Designing a nanobody against a VapC family toxin

The target is a type II toxin-antitoxin system VapC family toxin from unclassified Veillonella.

Target sequence: MNILLDTHILLWLLFDDSKLSNNCKNILSSQDTYIFFSVISLWEIEIKHNKYPDRFPYDAEIVYKLAKQSGLRLLSLSPENIFMIRTLTRTESAKAHHDPFDKIMISQAKAERMQFITHDELLLGYNEPCVSWV

Starting nanobody, numbered sequentially: QVQLQESGGGLVQPGGSLRLSCAASGSISSFLKLGWYRQDPGKGRELVALIVDGVLTSYAGSVKGRFTISRDNAKNTVYLEMSSLKPEDTAVYYCNAARNEDKFLGAFFWGQGTQVTVSS

Predicted starting complex, target first:
């Protein structure tokens, strides 16, 4: 199974694994699982590091190095990943979602046939079986 | 199984200096990540200083230029040199390490913490 991490799950994995649920840890440690992080997460992290350096004391280069050496795989952004954005829908009753980083990463997971794991319940509002709350 | 023990905390006046030490029960040369975190009562732990791959360092914005993380592999010890201390630096400080041997840094090791209090 190919898994794409949202940015918060990535950061928890690398910096504070006590925030990961036991279910999340079990999924990530499975023998048949390959774990990816998006280049979009690196972009989000660089923005947050520059804006909130106390809350995000690590820049994208540190995160990239640590993730790669931890055996995580980088998912680059392709045009096809971007084209998939127009196919995303939300259920009629779902609260609005405006985070462009999450939206692009869900599109990547859909296009690449990966499972996108998140702890943000707002993302369950997408009509996408590739989005899993953990 | 590695045990981490912090020392060097205490009471200090604003503008003062402290050196925190974190002694490991085993080799630290194999750890991919070594760091110092701090925690205020009732809040989560926040990253203060980090060494990745033994050479890349990073610091929280509020401590940049005042704190220095370092390590001594021969002594299996991680240090945090703190200078120009401010009351907002008051916290319990924790040493942290993570190994490269696990699939995704799955083994985090934490010390028990050492109190730093900065007050006039």
């Amino acid at each position: 199974m190919n898994i794409l991490l949202d940015t918060h799950i990535l950061l928890w994995l690398l910096f504070d694994d006590s925030k990961l649920s036991n279910n999340c840890k079990n999924i990530l440690s499975s023998q048949d699982t390959y774990i990816f992080f998006s280049v979009i997460s690196l972009w989000e992290i660089e923005i947050k590091h520059n804006k909130y350096p106390d809350r995000f004391p690590y820049d994208a280069e540190i995160v990239y190095k640590l993730a790669k050496q931890s055996g995580l795989r980088l998912l680059s952004l392709s045009p096809e990943n971007i084209f998939m954005i127009r196919t995303l829908t939300r259920t009629e009753s779902a609260k609005a979602h405006h985070d462009p980083f999450d939206k692009i990463m869900i599109s990547q997971a859909k296009a690449e046939r990966m499972q996108f794991i998140t702890h943000d319940e707002l993302l369950l509002g997408y009509n996408e079986p590739c989005v899993s709350w953990v | 199984q590695v045990q981490l023990q912090e020392s060097g905390g205490g009471l200090v006046q604003p503008g003062g200096s402290l050196r925190l030490s974190c002694a490991a029960s085993g080799s630290i040369s194999s750890f991919l990540k070594l760091g110092w975190y701090r925690q205020d009562p009732g809040k989560g732990r926040e990253l203060v200083a980090l060494i990745v791959d033994g050479v890349l360092t990073s610091y929280a914005g509020s401590v940049k230029g005042r704190f220095t993380i370092s390590r001594d592999n021969a002594k299996n010890t991680v240090y945090l040199e703190m200078s120009s201390l401010k009351p907002e630096d008051t916290a319990v400080y924790y040493c942290n390490a993570a190994r490269n041997e696990d699939k995704f840094l799955g083994a985090f090791f934490w010390g028990q913490g050492t109190q730093v209090t900065v007050s006039s």

All structures and binding effects here are computed, reflecting how a model judges each interface rather than any measurement.

1. What do V52I in CDR2 and G106L in CDR3 do? V52 touches target L66, while G106 has no steady partner. Predicted binding is stronger, and this candidate becomes the working design. I52 packs against target I62 and L106 reaches L14, so both may bury more hydrophobic surface.

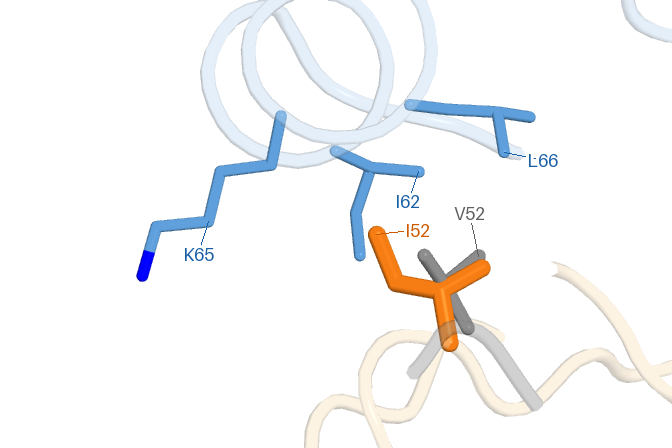
V52I beside target I62, K65 and L66, with the old side chain gray, the new one orange and target residues blue. Dashes in these pictures mark polar contacts in a single prediction; the description keeps to bonds found in a majority of the models.

2. How do Y59F in CDR2 and F108Y in CDR3 fare? Y59 grazes target P53 and P57; F108 rests on L14, F15 and D17. The calculation strongly disfavors the pair. F59 remains peripheral, while Y108 keeps its packing and hydrogen-bonds to the target backbone at L13–F15. These contacts do not explain the drop.

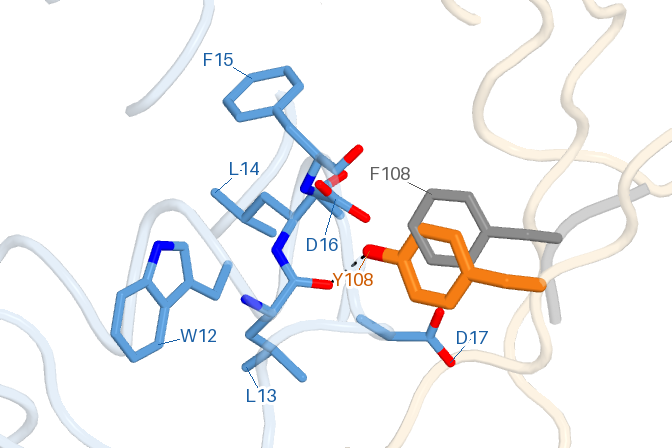
F108Y beside target L14, F15 and D17.

3. What follows from K33M in CDR1, S58P in CDR2 and D102S in CDR3? K33 contacts target F15 and L66, S58 touches I62 and bonds to P57's backbone, and D102 brushes S29. Predicted binding weakens. M33 and S102 keep similar contacts, but P58 loses the hydrogen bond. Proline may distort CDR2, since binder I52 and D53 also lose contacts.

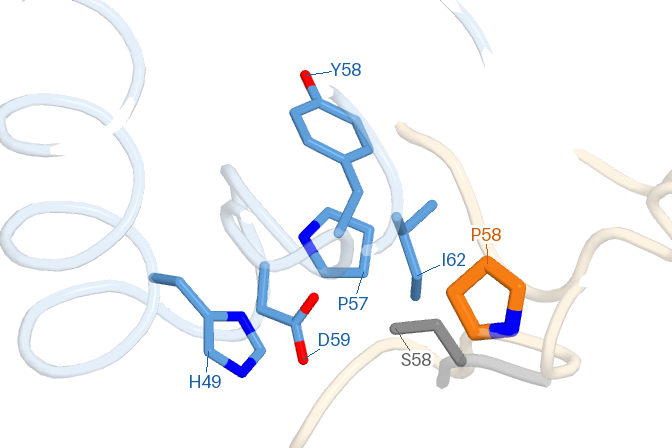
S58P beside target P57, Y58 and I62.

4. What about K33Y with CDR3's F104Y? K33 lies against target F15 and L66, and F104 against Y34, I35, G71 and L72. The calculation favors this candidate, making it the working design. The tyrosines retain most of that packing and bond to the target backbone, Y33 at L14 and Y104 at I35. Their hydroxyls plausibly anchor the rings.

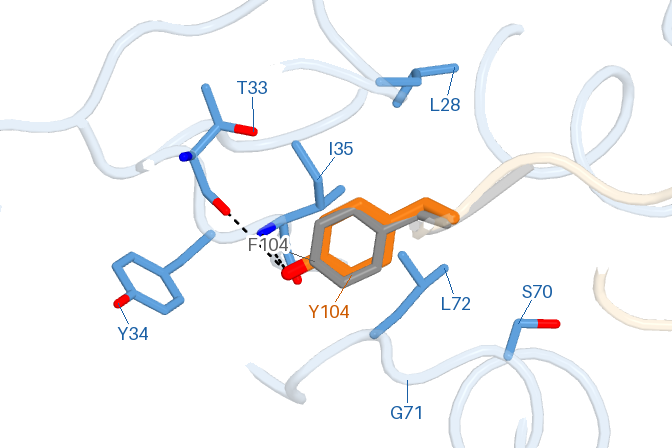
F104Y beside target L28, I35, G71 and L72.

5. How does CDR2 respond to L56E and S58D? L56 covers target E61, I62 and K65, while S58 meets P57 and I62. Predicted binding is weaker. E56 forms a salt bridge with target K65 but sits near E61, and D58 approaches target D59. Repulsion and lost packing probably outweigh the bridge.

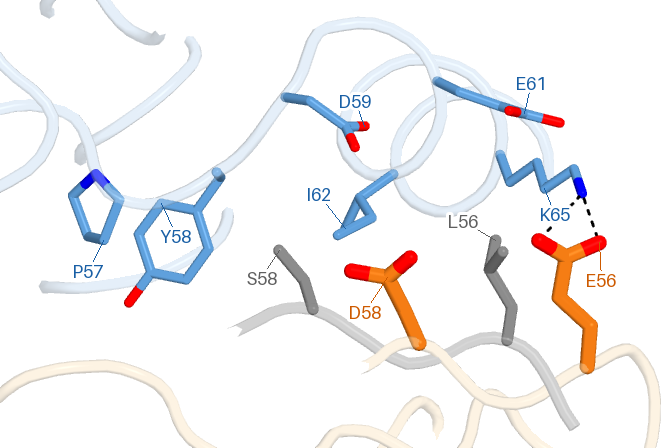
S58D and L56E beside target D59, E61, I62 and K65.

6. What comes of L34M in CDR1, S58G and CDR3's K103R? L34 has no steady contact, S58 meets target P57 and I62, and K103 touches S29 and bonds to the S30 and T33 backbone. Predicted binding strengthens, and the working design takes all three mutations. M34 stays off the interface and G58 hardly touches it. R103 adds bonds to target Q31, making its branched, hydrogen-donating tip a plausible but unisolated contributor.

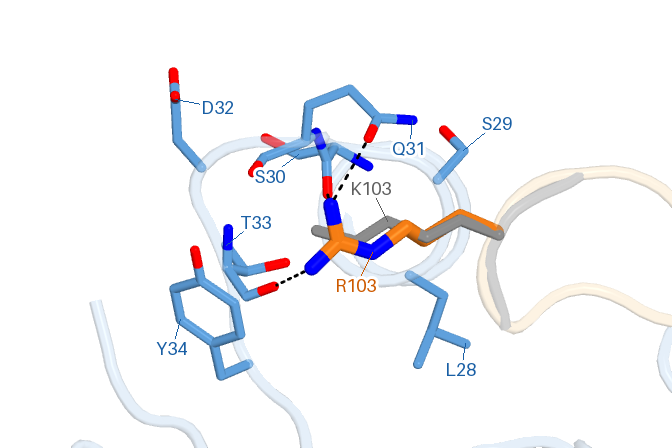
K103R beside target S29, S30, Q31 and T33.

7. What happens with Y33H and L106R? Y33 packs on target F15 and L66 and bonds to L14's backbone; L106 leans on L14. This candidate is disfavored by the calculation. H33 loses the bond, although R106 makes one to the same residue. More polar side chains may suit this hydrophobic patch poorly.

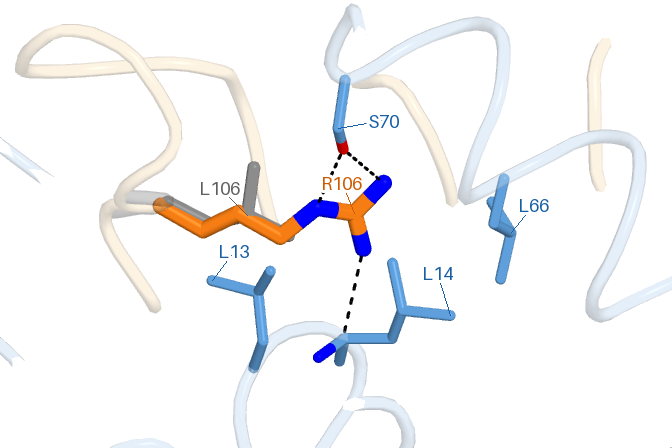
L106R beside target L13, L14, L66 and S70.

8. How do Y33D and F108Y behave together? Both original rings contact target L14 and F15. Predicted binding is far weaker, and the model cannot place the nanobody confidently. Aspartate may be too short and charged to replace Y33, though F108Y also appears in candidate 2.

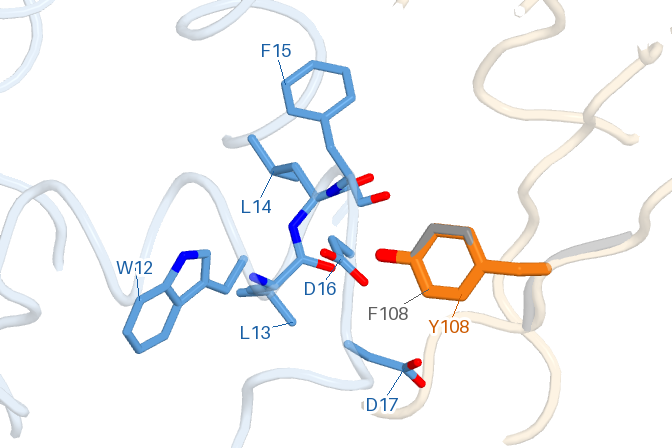
F108Y overlaid on the working design's pose, beside target L14, F15 and D17.

9. What if those positions take Y33F and F108V? Y33 meets target L14, F15 and L66, while F108 spans L14, F15 and D17. The calculation heavily disfavors the change. F33 still packs but lacks the bonding hydroxyl, and V108 has no steady contact, probably because valine is too short.

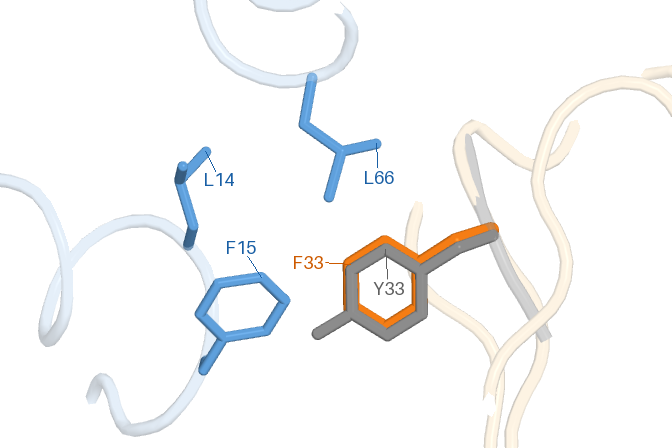
Y33F beside target L14, F15 and L66.

10. How does CDR3 take R103W and L106G? R103 bonds to target S30, Q31 and T33, and L106 covers L14. Predicted binding falls sharply, with no reliable pose. Tryptophan probably cannot reproduce arginine's bonding, and glycine has no side chain to pack.

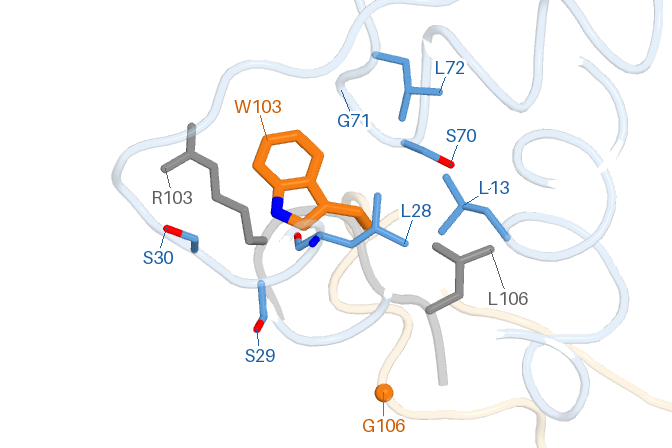
R103W and L106G overlaid on the working design's pose, near target L13, L28, S29 and S30.

11. What results from CDR2's L50Y with R103V and Y104M? L50 touches target F15 and I62, R103 engages L28–Q31 and T33, and Y104 sits among L28, I35, G71 and L72. The calculation strongly disfavors this candidate and leaves its placement uncertain. Lost side-chain hydrogen bonds in CDR3 or crowding at position 50 could be responsible.

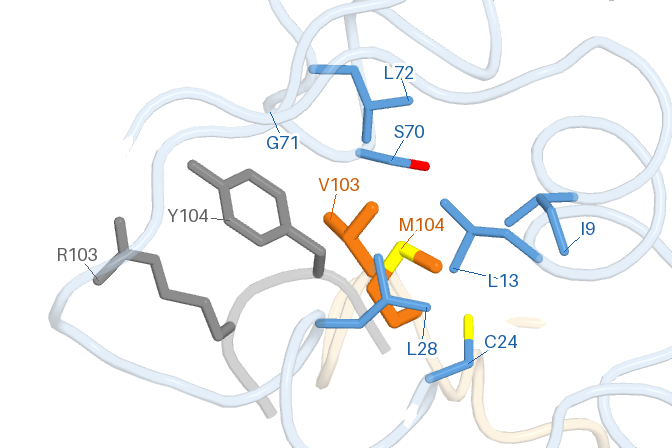
Y104M and R103V overlaid on the working design's pose, near target L28, G71 and L72.

12. What is the effect of CDR2's T57L with Y104D? T57 only skims target I62, whereas Y104 packs on and bonds to L28 and I35. Predicted binding is much weaker, and no dependable pose emerges. A small charged group in place of a ring among hydrophobic residues is the likelier cause.

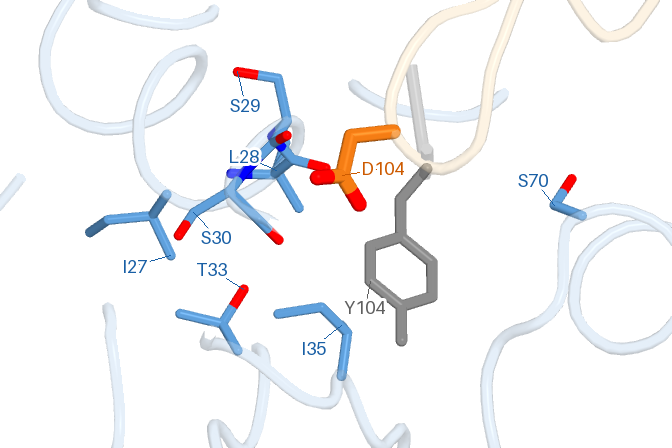
Y104D overlaid on the working design's pose, beside target L28, T33 and I35.

13. Where do I52L, Y104K and CDR3's L105K lead? I52 contacts target I62, K65 and L66; Y104 lies against L28 and I35; L105 touches K25, L28 and S29. Predicted binding weakens. K104 bonds to the target backbone at S30 and T33, but K105 loses steady contact and L52 only grazes its neighbors. The new bonds apparently cannot replace the packing.

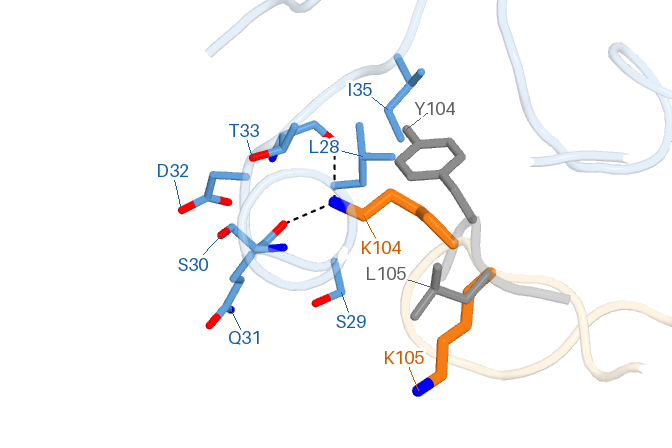
Y104K and L105K beside target L28, S29, S30 and T33.

14. What do G58N and D102S bring? G58 barely reaches target P57 and I62, and D102 brushes L28 and S29. The calculation disfavors the pair. S102 stays marginal, while N58 bonds to the target backbone at P57 and D59. Binder L32, L50 and N100 lose contacts, suggesting that local gains unsettle the wider fit.

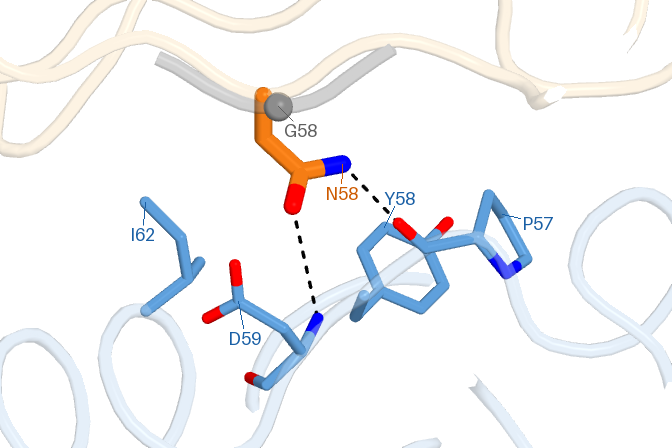
G58N beside target P57, D59 and I62.

15. How do Y59N, R103S and L105W fare? Y59 skims target P53 and P57, R103 bonds to S30, Q31 and T33, and L105 meets K25, L28 and S29. Predicted binding is far weaker. N59 stays peripheral and W105 reaches target L13 and L20, but S103 loses arginine's bonds and binder Y104 loses its hold on L28 and its bond to I35. Together, the mutations may displace CDR3.

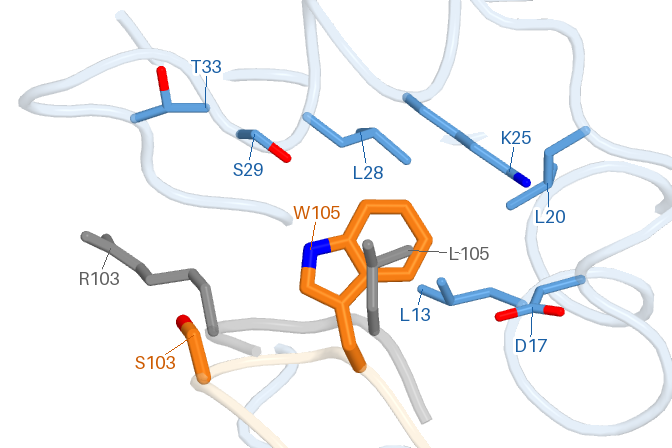
L105W and R103S beside target L13, L20, K25, L28 and S29.

Candidate 6 is the best overall, with a confidently modelled interface and much stronger predicted binding than the start. It carries K33Y, L34M, V52I, S58G, K103R, F104Y and G106L.

Final sequence: QVQLQESGGGLVQPGGSLRLSCAASGSISSFLYMGWYRQDPGKGRELVALIIDGVLTGYAGSVKGRFTISRDNAKNTVYLEMSSLKPEDTAVYYCNAARNEDRYLLAFFWGQGTQVTVSS

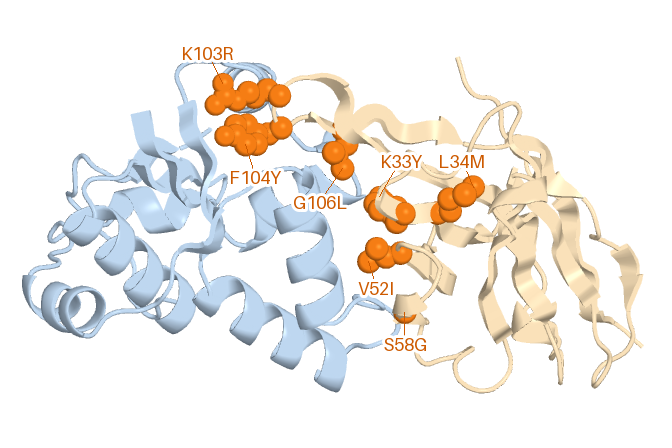
The final complex, with the target pale blue, the binder pale orange and side chains that differ from the start as orange spheres.

Because mutations come in groups, individual preferences remain inferences. The predictions favor covering the target's L14, F15 and L66 patch with tyrosine at binder position 33, leucine at 106 and phenylalanine at 108. Around target I62, they favor aliphatic side chains at 50, 52 and 56, with glycine tolerated at 58. In CDR3, they favor arginine at 103 to bond with target S30, Q31 and T33, tyrosine at 104 to pack and bond at I35, and leucine at 105 against L28. They weigh against acidic groups near target D59 and E61, losing the rings at binder 33, 104 or 108, adding a hydroxyl at 108, and trading hydrophobic packing for polar contacts.